Researcher: The target is a DUF211 domain-containing protein from Thermofilaceae: MSARITRLLIDALKPRDVSVVEIARTLINLDSVARVEINVAEVDVKTETLKISLEGSHLDIREIEAALEKYATVIRSIDFVAAEK

The starting antibody Fv, numbered sequentially along each chain, is: VH: DVQLQESGPSLVKPSQTLSLTCSVTGDSITSGRWSWIRKFPGNRLEYMGYVDYGGFTYYNPSLKSRISITRDTSKNQYYLDLNSVTTEDTATYYCANSNRAYWGQGTLVTVSA VL: DIVLTQSPATLSVTPGNSVSLSCRASQSVGILLHWYQQKSHESPRLLIKYADTLLSGIPSRFRGRGRGTRFRLSINSVETEDFGMYFCQQVLEQPRTFGGGTKLEIK

Predicted complex (target, then binder):
């Protein structure tokens, strides 16, 4: 039985002018994602730091990263990972 | 490992409701996103919609007034209802798990008087 | 909706030769594009996910590349089992959309 990633917490950096709501909509539309929760942690002159919590059954970081790229939003770290059989 | 199988009538009359069942084995339908996709004559594929982990649904706007996707977790089945069909709904209908790319064998449904 | 345009519509090839199929998106999908093969009387088979990642069990003669709006599927040294339809699918936005397909047939 291969392991599957079911929860992720991602630290990401987005441009100030990008909508957190639009990011959430894009992430929830990914086939592997069942739930998205985004907290804006830090606000700077040009950027905002996001803590993105994701739940699903076979989360794929490549899919998530590609979706965030649409918004010029960069993953800085993966802070939490849960896997299940 | 995971298998999907469509079942239902192969012939439906115009204005009736097309109803199909997808039976899933090898995985629980509560752990994924379960879709319906159809292929028209001429090889055009259309994504119809899904039911997901929590039982929430998505319907392609082109079908939203006519389509319903439901599930029965105790039977590990999910369903397609397409109302008010016309001959333009003649297609091969597939159930699929989009995030793992498992597809059923497909079932041809012909809409004809 | 994101429109995917596949070309050519039909590709005739002698086994042993190599081919390249094109898929163009009406707007950027990053790498969120999949390739399917469908042979007669079969369901679609996922070959490549995320533009370039072969699924387990897919022969290495298949290769995907591309990013943004332009994608290609290459088959090096086509074998007789490869004839059939090939579809691209974008998986960035709902509704998911497919290309019109390329038929790969024996010359």
């Amino acid at each position: 039985m291969s392991a599957r990633i079911t929860r992720l917490l991602i630290d990401a950096l987005k441009p100030r002018d990008v909508s957190v709501v639009e990011i959430a909509r894009t992430l929830i539309n990914l086939d592997s994602v069942a739930r998205v929760e985004i907290n804006v942690a830090e606000v700077d002159v040009k950027t905002e730091t996001l803590k993105i919590s994701l739940e699903g059954s076979h989360l794929d970081i490549r899919e998530i990263e590609a979706a965030l790229e649409k918004y010029a939003t960069v993953i800085r770290s993966i802070d939490f990972v849960a896997a299940e059989k | 490992d995971v298998q999907l199988q469509e079942s239902g009538p192969s012939l439906v009359k115009p204005s009736q409701t097309l109803s199909l069942t997808c039976s899933v084995t090898g995985d629980s339908i509560t752990s994924g996103r379960w879709s319906w996709i159809r292929k028209f004559p001429g090889n055009r594929l259309e994504y119809m919609g899904y039911v997901d982990y929590g039982g929430f649904t998505y319907y392609n706007p082109s079908l939203k007034s006519r389509i319903s996707i439901t599930r029965d977790t105790s039977k590990n089945q999910y369903y397609l209802d397409l109302n008010s069909v016309t001959t333009e709904d003649t297609a091969t209908y597939y159930c699929a798990n989009s995030n793992r790319a498992y597809w059923g064998q497909g079932t041809l449904v012909t809409v004809s008087a | 909706d994101i429109v995917l345009t596949q070309s050519p519509a039909t590709l005739s090839v002698t086994p042993g030769n190599s081919v390249s199929l094109s898929c163009r998106a009406s707007q950027s999908v990053g790498i969120l594009l999949h390739w399917y093969q469908q042979k007669s009387h079969e369901s679609p088979r996922l070959l490549i996910k995320y533009a370039d990642t072969l699924l387990s069990g897919i022969p290495s003669r298949f290769r995907g590349r591309g990013r943004g709006t332009r994608f290609r599927l290459s088959i090096n040294s086509v074998e007789t089992e490869d004839f059939g339809m090939y579809f691209c699918q974008q998986v960035l936005e709902q509704p998911r959309t497919f290309g019109g397909g390329t038929k790969l047939e024996i010359k």

Modeller: All structures and binding outcomes here are computed predictions, not measurements.

Researcher: What does VH Arg100Tyr do?

Modeller: It scores about level with the parent, which stays. In CDR-H3, arginine rests against target His58, whereas tyrosine packs and hydrogen-bonds with target Asp31. VL Gln94 also loses touch with target Asn29, so the gains and losses may cancel.

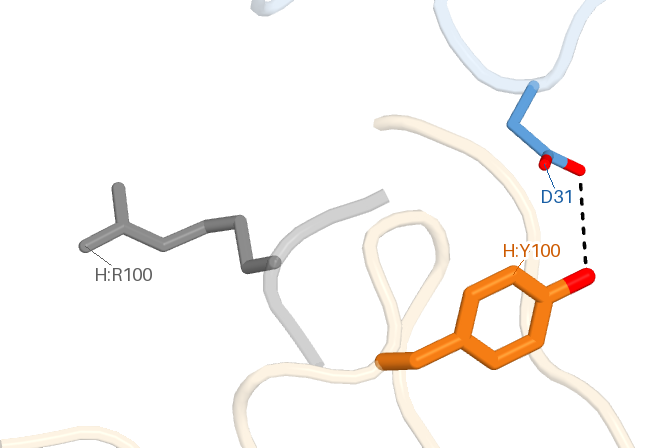
VH Arg100Tyr near target Asp31, with the old binder overlaid on the new pose, the old side chain gray, the new one orange and target residues blue. Each close-up shows one of several predicted models, with close polar atoms joined by dashes; the description keeps to bonds found in a majority of the models.

Researcher: And VH Ile29Val/Arg33Lys with VL Gln94Arg?

Modeller: Computed binding goes up, making this the parent. In CDR-H1, Lys33 keeps arginine's hydrogen bonds to the backbone of target Ile28, Leu30 and Val33, but gives up the one to Asn29 and the salt bridge to Asp31. In CDR-L3, Arg94 adds a hydrogen bond to target Asn29, where glutamine only packed. VH position 29 has no steady contact either way. The new bond may help, but no mutation can be credited alone.

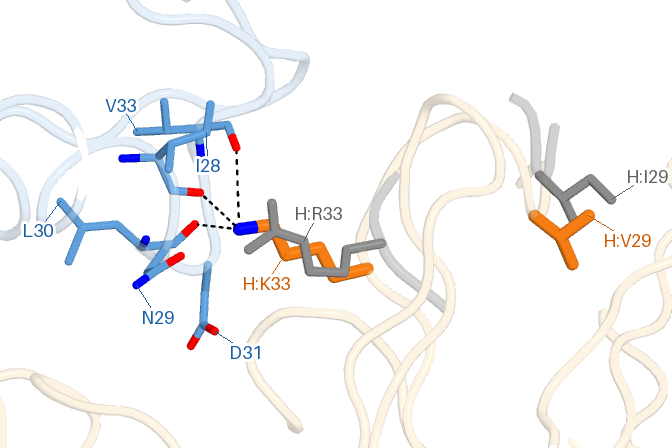
VH Arg33Lys and Ile29Val, with target Ile28, Asn29, Leu30, Asp31 and Val33.

Researcher: What about VH Arg100Leu?

Modeller: It scores far below the parent, and no reliable bound arrangement emerges. Arg100 has no steady target contact in this parent, so contacts don't explain the drop. Since tyrosine was tolerated earlier, the position may prefer a long side chain with a polar end.

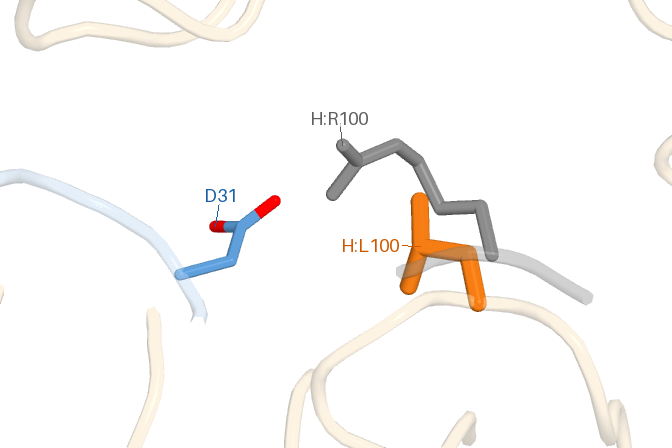
VH Arg100Leu, with target Asp31.

Researcher: How does VL Val91Leu fare?

Modeller: Computed binding goes down. Both residues, in CDR-L3, only graze target Leu30 and Asp31. Leucine adds bulk without adding contact, and may fit the loop less well.

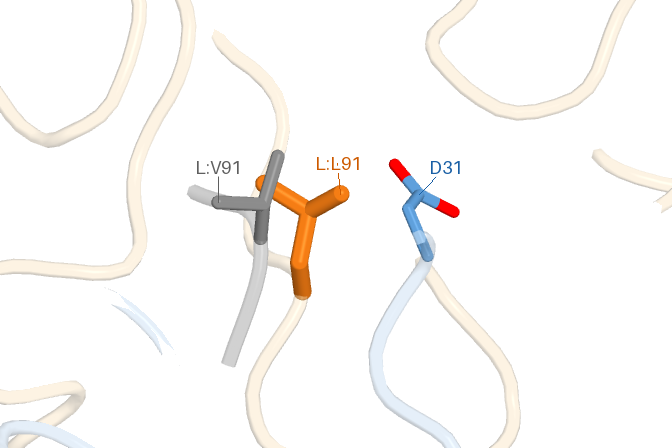
VL Val91Leu, with target Asp31.

Researcher: And VL Ile31Asp?

Modeller: That candidate scores far below the parent, with no dependable pose. This CDR-L1 isoleucine lies against Ala66 on a target helix. Aspartate probably spoils a nonpolar contact while bringing negative charge toward a helix that already carries Glu63 and Glu69.

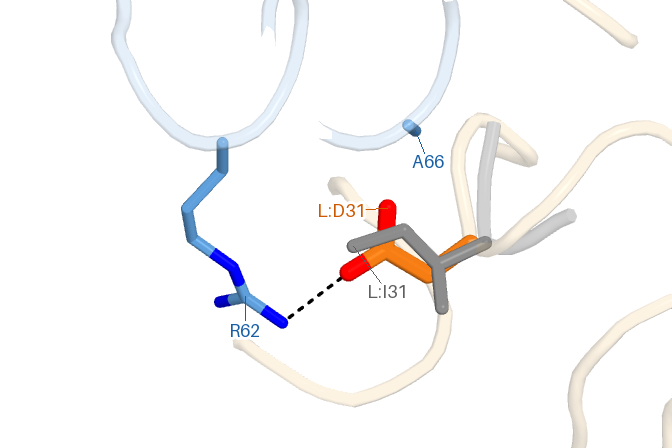
VL Ile31Asp, with target Arg62 and Ala66.

Researcher: What happens with VH Tyr53Glu?

Modeller: It scores above the parent and replaces it. The CDR-H2 tyrosine hydrogen-bonds to the backbone of target Ser32 and packs against Val33 and Ala34; glutamate keeps only the Ala34 contact. Also lost are the bonds from VH Ser31 to target Ser57 and VH Lys33 to target Ile28, and the packing of VL Leu32 on target Ala67. The contacts don't account for the gain, but the ring appears dispensable.

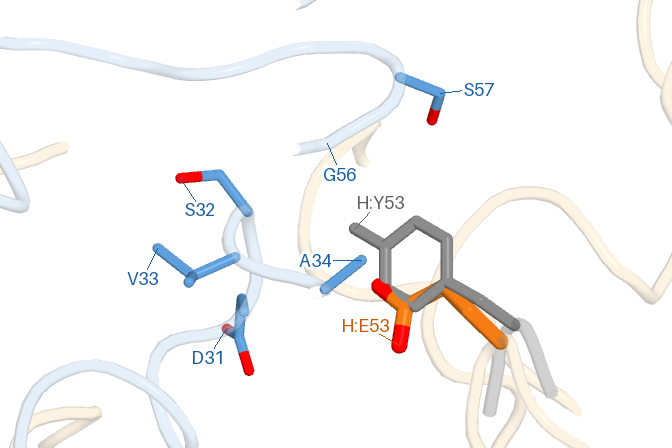
VH Tyr53Glu, with target Asp31, Ser32, Val33, Ala34, Gly56 and Ser57.

Researcher: What about VH Ser98Thr with VL Ile31Val?

Modeller: Computed binding drops. In CDR-H3, threonine brushes target Asp31 just as serine does. VL Ile31 lightly touches target Arg62 and Ala66, while the shorter valine reaches only Ala66. Lost reach could matter, though so could threonine's extra methyl group.

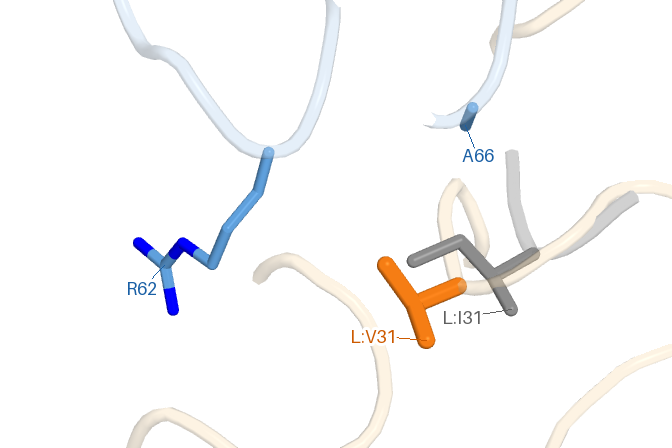
VL Ile31Val, with target Arg62 and Ala66.

Researcher: And VL Glu93Asp?

Modeller: It scores below the parent. Either acid in CDR-L3 forms a salt bridge with target Lys70, and the candidate even gains one between VL Asp52 and target Arg62. The contacts leave the decline unexplained, although glutamate's extra length may let it reach the lysine with less strain.

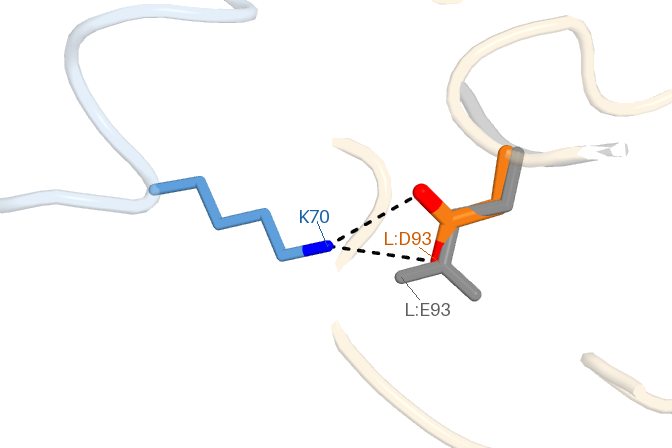
VL Glu93Asp, with target Lys70.

Researcher: How about VH Ser98Ala/Arg100Ser with VL Val91Phe?

Modeller: Computed binding goes down sharply. Both VH positions lose their contacts, the light touch on target Asp31 and the packing on target His58 respectively. VL Phe91 gains packing on target Glu63 and a backbone hydrogen bond to target Asn29. Other contacts appear too, but VH Asn99 leaves target Ser32 and VL Tyr50 leaves target Arg62. Shortening VH 100 and enlarging VL 91 are both plausible culprits.

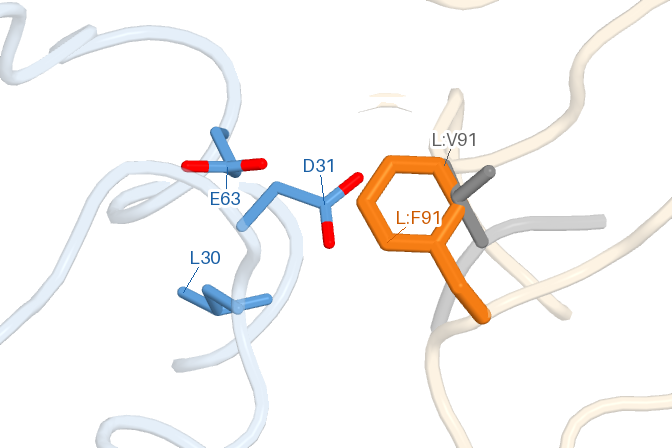
VL Val91Phe, with target Leu30, Asp31 and Glu63.

Researcher: What does VL Gly30Val do?

Modeller: Computed binding goes up, and this becomes the parent. Glycine makes no steady contact from CDR-L1, but valine packs against target Ala66, Glu69 and Lys70. It probably fills empty space along the helix, where the alanine and the carbon stems of the charged residues offer nonpolar surface.

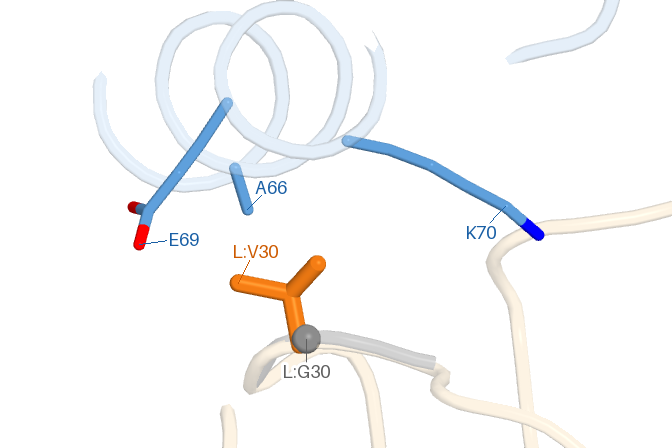
VL Gly30Val, with target Ala66, Glu69 and Lys70.

Researcher: And VH Ser31Arg?

Modeller: The candidate ties roughly with the parent and isn't kept. In CDR-H1, serine's hydrogen bond to target Ser57 gives way to a positive charge near target Arg4. VH Arg100 leaves target His58 for a salt bridge with target Asp31, which VH Asn99 stops packing against. That bridge may offset the losses and the repulsion.

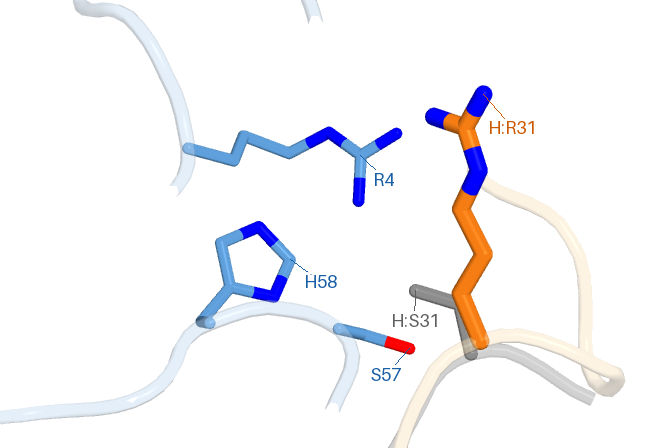
VH Ser31Arg, with target Arg4, Ser57 and His58.

Researcher: What about VH Gly32Asp with VL Val91Thr?

Modeller: The pair scores above the parent and is carried forward. In CDR-H1, aspartate grazes target Asp31 as well as the Ser57 that glycine brushed. Threonine, similar to valine in size but polar, keeps only the light touch on target Asp31. VH Ser31 gains a backbone hydrogen bond to target Ser57, while VL Leu92 loses contact with target Lys70. A better-seated CDR-H1 might explain the gain, but neither mutation is isolated.

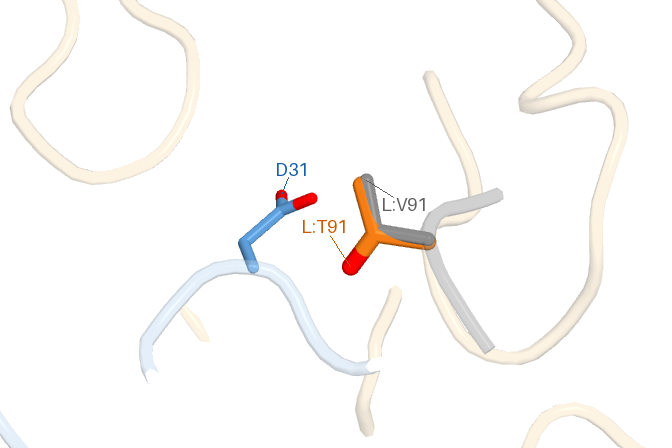
VL Val91Thr, with target Asp31.

Researcher: And VH Arg100Lys with VL Arg94Leu/Arg96Pro?

Modeller: Computed binding falls. VH Lys100 doesn't keep the contact with target His58, and VL Leu94 packs against target Asn29 without arginine's hydrogen bond. In CDR-L3, Pro96 loses both the bond to the target Asn29 backbone and the salt bridge to target Asp31. VH Asn99 also lets go of target Ser32 and His58. Losing this polar network probably hurts, though the blame can't be divided.

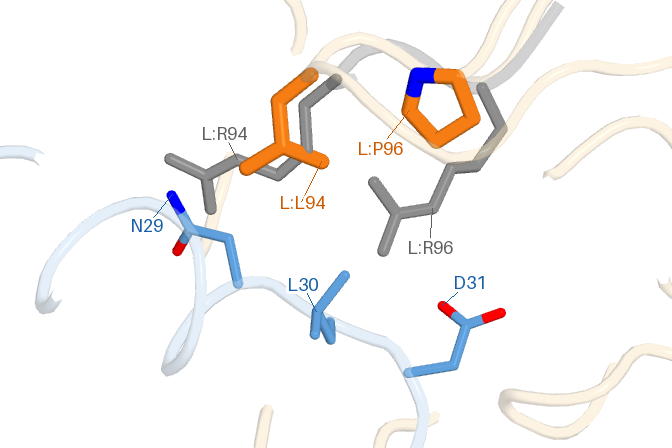
VL Arg96Pro and Arg94Leu, with target Asn29, Leu30 and Asp31.

Researcher: How does VH Asp32Glu with VL Thr53Val fare?

Modeller: Computed binding is about unchanged, so the parent stays. The longer glutamate hydrogen-bonds to target Ser57 and His58, and VH Lys33 picks up target Ile28 and Asn29. In CDR-L2, valine lacks the hydroxyl that bonded to target Arg62 and merely brushes it. One chain's gain may balance the other's loss.

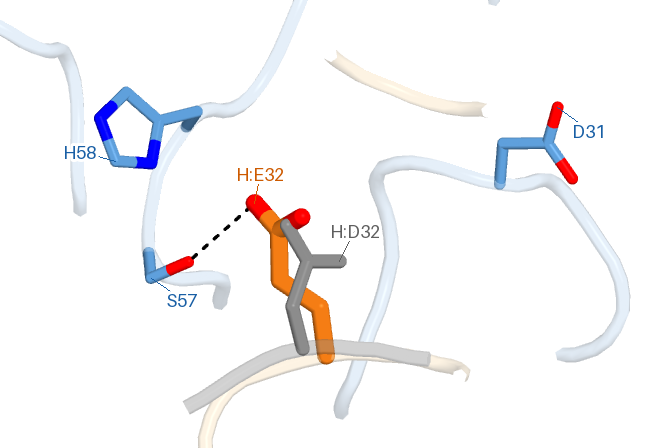
VH Asp32Glu, with target Asp31, Ser57 and His58.

Researcher: What about VH Arg100Leu with VL Arg96Asn?

Modeller: It scores far below the parent. VH Leu100 loses target His58, and VL Asn96, short and uncharged, only skims target Asp31, with neither the salt bridge nor the bond to target Asn29. VH Asn99 loses target Asp31, Ser32 and His58. Leucine alone was very damaging earlier, so asparagine's share is uncertain.

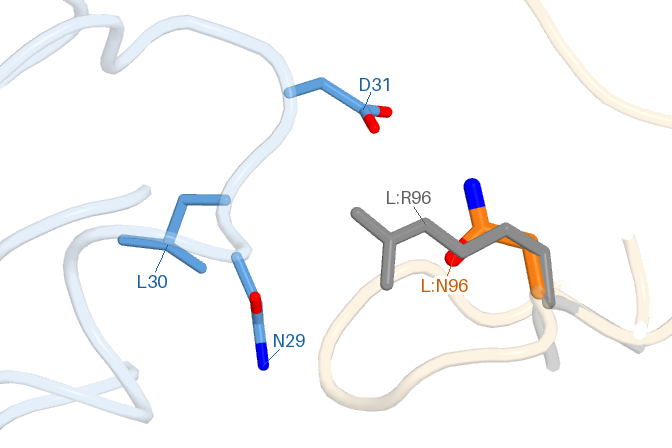
VL Arg96Asn, with target Asn29, Leu30 and Asp31.

Researcher: Which design is best overall?

Modeller: The one combining VH Ile29Val/Gly32Asp/Arg33Lys/Tyr53Glu with VL Gly30Val/Val91Thr/Gln94Arg. It scores far above the start, with a confidently predicted interface. Its sequence is: VH: DVQLQESGPSLVKPSQTLSLTCSVTGDSVTSDKWSWIRKFPGNRLEYMGYVDEGGFTYYNPSLKSRISITRDTSKNQYYLDLNSVTTEDTATYYCANSNRAYWGQGTLVTVSA VL: DIVLTQSPATLSVTPGNSVSLSCRASQSVVILLHWYQQKSHESPRLLIKYADTLLSGIPSRFRGRGRGTRFRLSINSVETEDFGMYFCQQTLERPRTFGGGTKLEIK

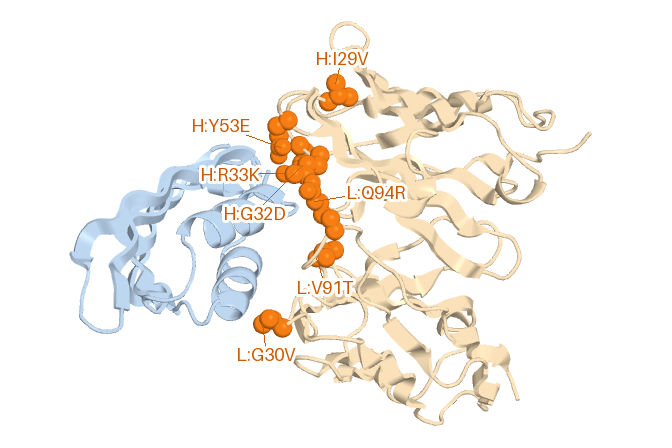
The final complex, with the target pale blue, the binder pale orange and side chains that differ from the start as orange spheres.

Researcher: What does this target want from a binder?

Modeller: The predictions favor polar side chains around the target loop from Asn29 to Val33. VH Lys33 bonds to its backbone, VL Arg94 and Arg96 hold Asn29, and Arg96 also pairs with Asp31. VH Asn99 and Arg100 meet target His58, VH Ser31 bonds to target Ser57, and glutamate suits VH 53 beside target Ala34.

Along the target helix, they favor nonpolar packing from VL Val30, Leu32 and Leu92 around Ala66 and Ala67. Polar partners flank that patch: VL Tyr50 for target Asp60, VL Thr53 for target Arg62, VL Arg67 for target Glu69, and VL Glu93 for target Lys70.

They disfavor leucine at VH 100, aspartate at VL 31 or 93, and extra bulk at VL 91. Replacing VL Arg96 also looks risky, though it only changes alongside other mutations. Extra contacts alone are no guarantee of better predicted binding.